# Designing a minibinder for a DUF5666 protein

The target is a DUF5666 domain-containing protein from unclassified Acidobacteriota.

Target sequence: MKAFRTFIWLAVVAMAAPAAAHHGRGQSFDMKKQVTLKGSVSQVKWQNPHVLIFIDVTDDNGKMVTWGFENSNVHTLATQGYNRNTLKVGQPVTAIVNPATNGEPLGIIVKVILADGKEIMSRERGNPVD

Starting binder: SMARYERIYLRYAREMRREYRRTPAEELNAVLHRIWRRFAADMQRAADESGDDDDPEADAYYVRLMFGLMRLMNRLPREAAQ

Every structure here is a computed model of binder and target, so each outcome is a prediction rather than a measurement.

## The two ends of helix 3

Problem: Binder P77, at the end of helix 3, only grazes target K63. What does P77Q do?

Solution: Predicted affinity is essentially unchanged. The binder shifts, but Q77 still only grazes K63, so removing proline seems insufficient by itself. The start remains the parent sequence, the best design so far and the base for the next step.

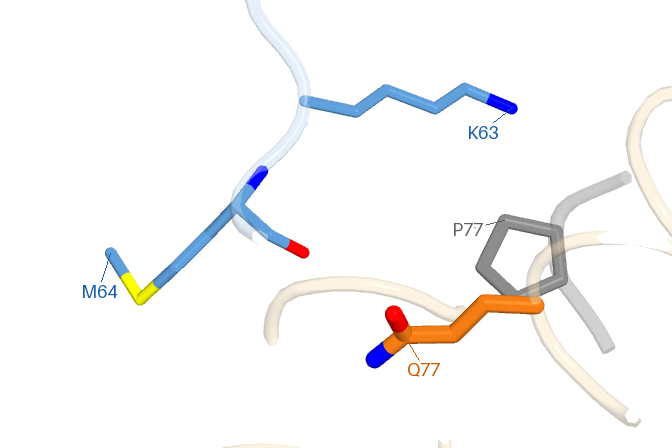
P77Q near target K63 and M64, with the old side chain gray, the new one orange and target residues blue. Here and below, any dashes link polar atoms that lie close in one sampled model; the text goes by what most predictions agree on, which may be fewer bonds.

Problem: What if P77R replaces the same proline, and its slight contact with target K63?

Solution: Predicted affinity increases sharply, and P77R joins the parent sequence. R77 rests against target M64 and hydrogen-bonds to target T66, probably helped by arginine's reach. The binder also repositions: its H33 leaves those two residues to hydrogen-bond with target D56, its N29 loses a bond to the M64 backbone, and its D59 meets target P49.

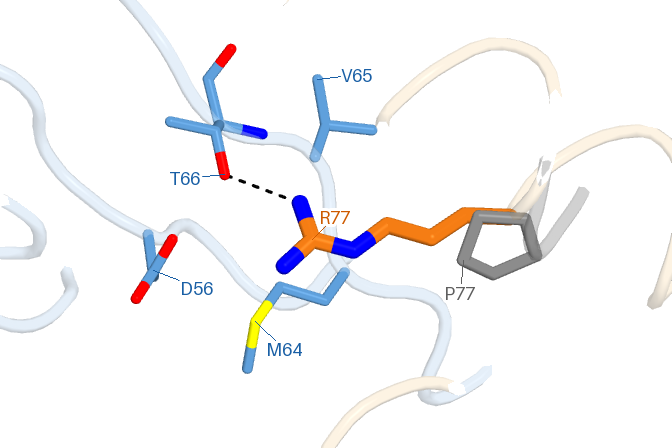
P77R with target D56, M64, V65 and T66.

Problem: Early in helix 3, binder D59 now lies against target P49. How does D59N fare?

Solution: The modelled interaction gets much weaker, so D59 stays. The binder moves, and N59 touches target Q47 instead. The two side chains are similar in size, which points to charge or hydrogen-bonding pattern as the cause.

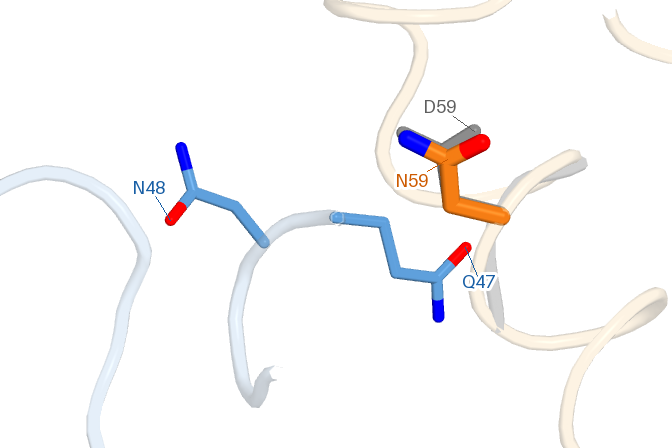
D59N with target Q47 and N48.

Problem: Binder R77 contacts target M64 and T66. What happens with the aromatic edit R77F?

Solution: By the model, this variant is far less likely to bind. F77 hardly reaches M64, and the shifted binder loses its H33 bond to target D56. The ring cannot hydrogen-bond to T66, a plausible reason for the drop.

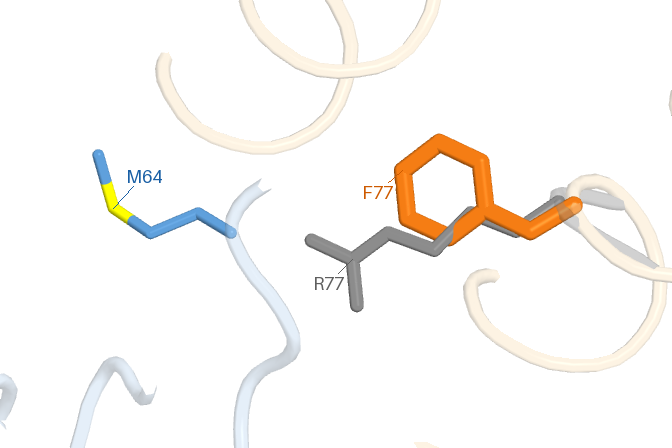
R77F beside target M64.

## Helix 1

Problem: Binder E6 has no consistent contact with the target. Does reversing its charge with E6R matter?

Solution: Predicted affinity holds level, and the edit is not kept. R6 finds no lasting partner either, suggesting that charge here matters little.

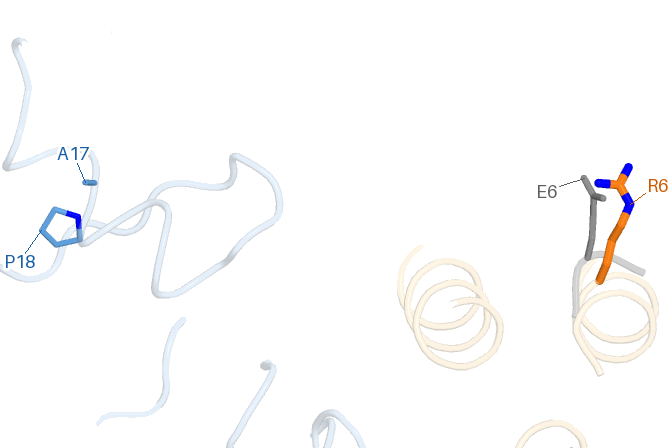
E6R with target A17 and P18.

## Helix 3 along the target's T66 strand

Problem: Binder N74 touches target V65 and hydrogen-bonds to the backbone of target T66. What does N74R bring?

Solution: Predicted affinity decreases steeply, and N74 is retained. The model cannot place this variant reliably, so its contacts are unknown. Arginine may be too long for a spot where a short amide meets the target backbone.

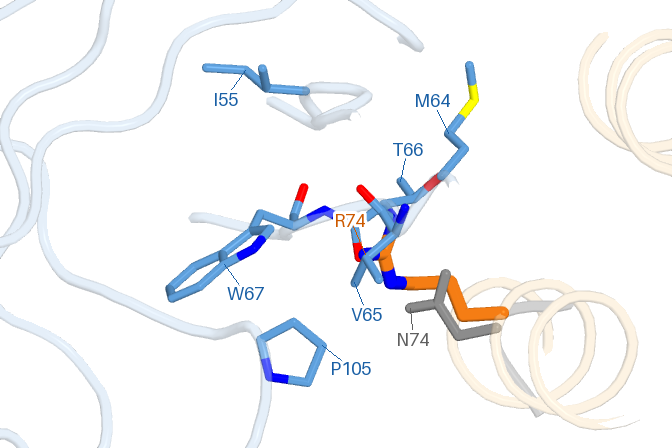
N74R amid target residues including V65, T66, W67 and P105.

Problem: R77L puts leucine where the binder's arginine meets target M64 and T66. How does the model respond?

Solution: The modelled interaction becomes far weaker. L77 makes no sustained contact, and the binder shifts, parting its M73 from T66. As with phenylalanine, a hydrophobic side chain seems a poor substitute for a long hydrogen-bond donor.

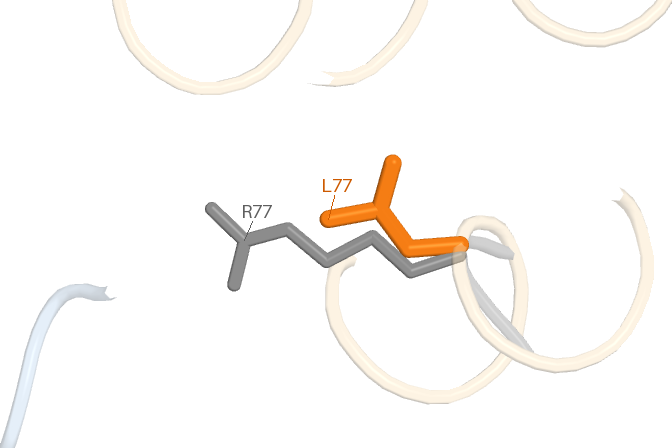
R77L, with no target residue close enough to draw.

Problem: What about R77E, which offers target M64 and T66 an acid in place of arginine?

Solution: A large decrease in predicted affinity leaves R77 in the parent sequence. The binder shifts, and E77 merely brushes M64, with no bond to T66. Since glutamine also brings no gain over proline, polarity alone appears insufficient; arginine's length, donor groups and positive charge may all contribute.

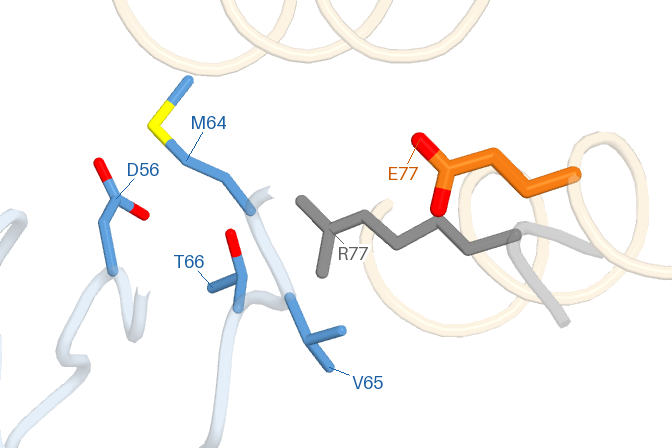
R77E with target D56, M64, V65 and T66.

## The margins of the interface

Problem: On helix 2, binder D48 skims target Q47. What follows from D48S?

Solution: The design is about as likely to bind, by the model, and the parent sequence stands. S48 has no regular target contact. Binder F67 gains contact with target E70 while binder A81 loses target K63, changes that may be minor or cancel out.

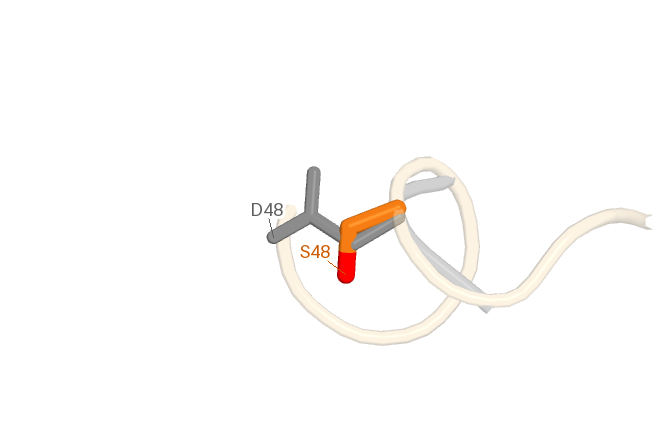
D48S, with no target residue within drawing range.

Problem: Binder L76 sits next to R77 without steadily touching the target. What is the effect of L76N?

Solution: Predicted affinity decreases greatly, so the leucine stays. N76 has no steady partner either, yet the binder moves and loses contacts with target D56, P49 and V65. Leucine may support the binder's own fold, which polar asparagine, a poorer helix former, could unsettle.

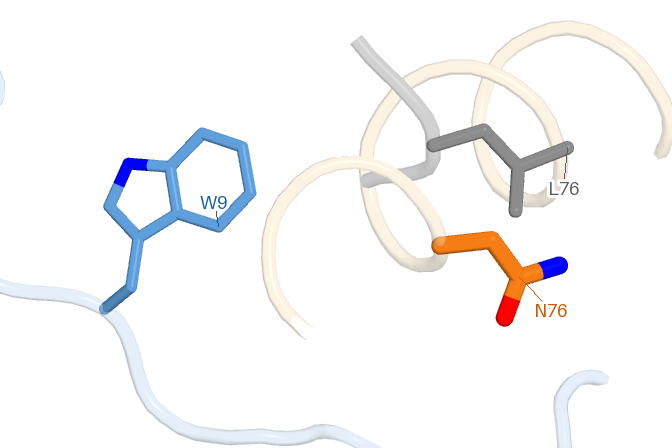
L76N with target W9.

Problem: Binder E79 also lacks a stable target contact. Where does E79F lead?

Solution: The modelled interaction gets much weaker, and the edit is dropped. F79 does not engage the target. Binder V63 picks up target K45 and binder D59 loses target P49, but these changes do not clearly explain so large an effect.

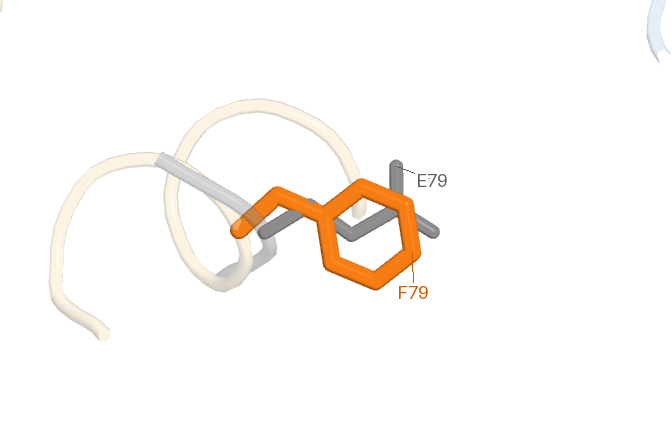
E79F, with no target residue near enough to show.

## Helices 2 and 3 over the target's strands and Q47 loop

Problem: In helix 2, binder A40 presses against target Q43. What happens when A40G removes its methyl group?

Solution: The modelled interaction gets stronger, and A40G is carried forward. G40 scarcely touches Q43, but binder W36 gains a backbone hydrogen bond to that residue, and binder F67 reaches target E70. Glycine usually costs helix stability, but here it may let the helix settle closer to the strand.

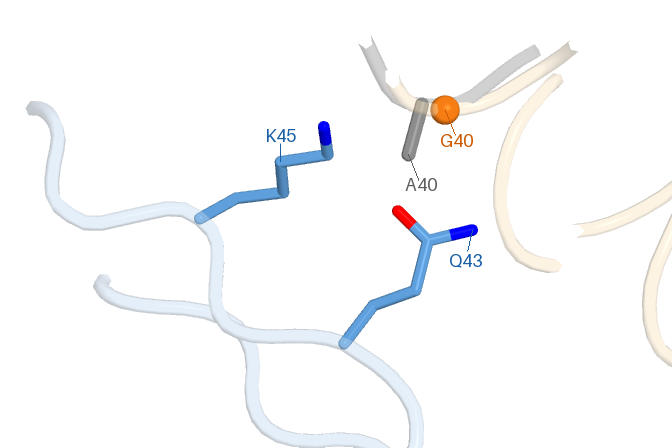
A40G with target Q43 and K45.

Problem: With G40 in place, binder D59 still leans on target P49. How does D59N behave in this parent sequence?

Solution: Predicted affinity decreases, and D59 is kept. The binder shifts, N59 only grazes target N48 and P49, and binder F67 loses target E70. Both steps at this position suggest that aspartate helps seat the helix by the loop, though no salt bridge accounts for it.

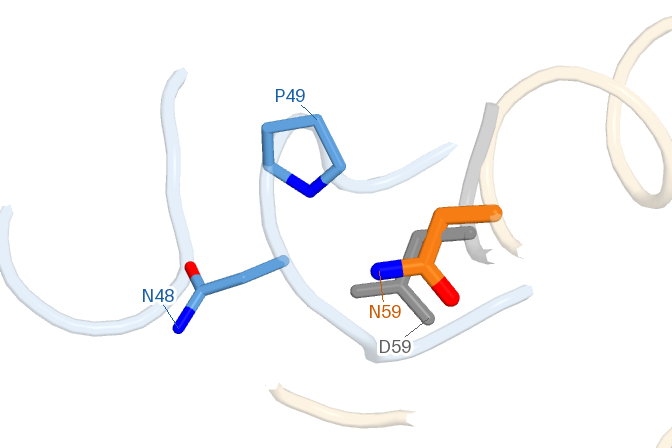
D59N with target N48 and P49.

Problem: Binder M70 nestles against target F54, T66 and W67. What comes of M70N?

Solution: Binding is less likely, by the model, so methionine remains. N70 keeps F54 and T66 and adds a hydrogen bond to the T66 backbone, but loses W67. Binder R71 also loses its salt bridge with target E104. The new bond apparently cannot repay the lost hydrophobic packing and neighbouring contacts.

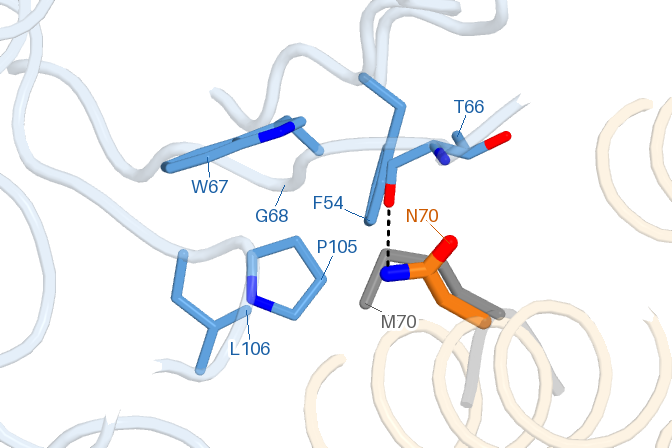
M70N among target residues including F54, T66 and W67.

Problem: Binder V63 sits against target L52. Does V63T, exchanging a methyl for a hydroxyl, change anything?

Solution: The modelled interaction is about as strong, and the parent sequence keeps valine. T63 still meets L52, while binder W36 adds contact with target T66. The shared branched shape is probably enough here.

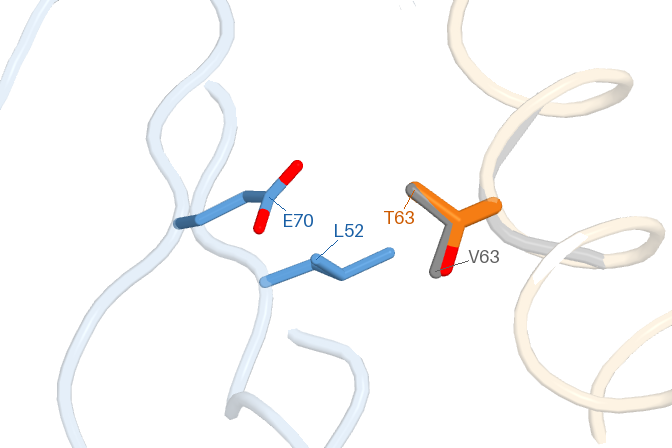
V63T with target L52 and E70.

Problem: Binder A47, on helix 2, makes glancing contact with target Q47. What does A47N do?

Solution: Predicted affinity increases, and A47N enters the parent sequence. N47 still only brushes Q47, and binder N74 loses its contact with target V65. The contacts do not explain the gain.

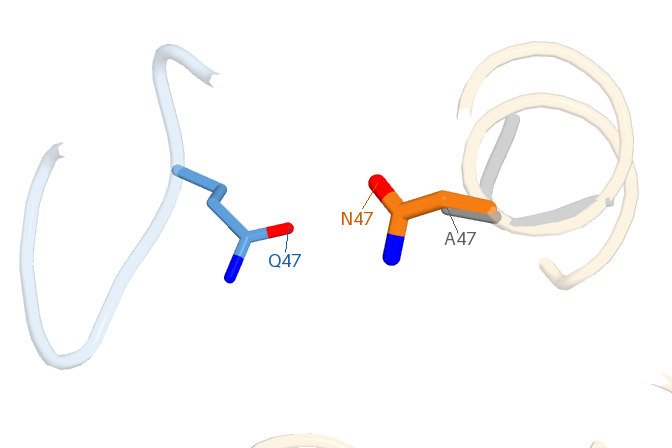
A47N beside target Q47.

## What this target wants from a binder

The best design overall carries A40G+A47N+P77R. Its modelled interface is confident, and its predicted affinity is far above that of the start.

Final binder: SMARYERIYLRYAREMRREYRRTPAEELNAVLHRIWRRFGADMQRANDESGDDDDPEADAYYVRLMFGLMRLMNRLRREAAQ

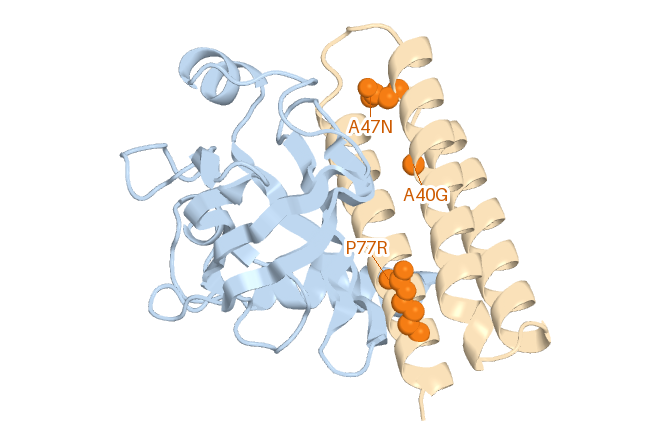
The final complex, with the target pale blue, the binder pale orange and the A40G+A47N+P77R positions as orange spheres.

The predictions favor a hydrophobic centre, with binder W36, M66, F67 and M70 gathered around target F54, and valine or threonine at binder position 63 against target L52. Polar contacts surround it: binder H33 bonds to target D56, binder R71 pairs with target E104, and binder N74 and R77 both hydrogen-bond to target T66. Arginine at 77 gives the largest predicted gain. On helix 2, the models prefer glycine at 40 and asparagine at 47 to alanine.

The predictions argue against hydrophobic or acidic replacements for binder R77, arginine at 74, and asparagine at 59 or 70. They also favor keeping binder L76 and E79, which shows that a residue without a steady target contact is not necessarily free to change.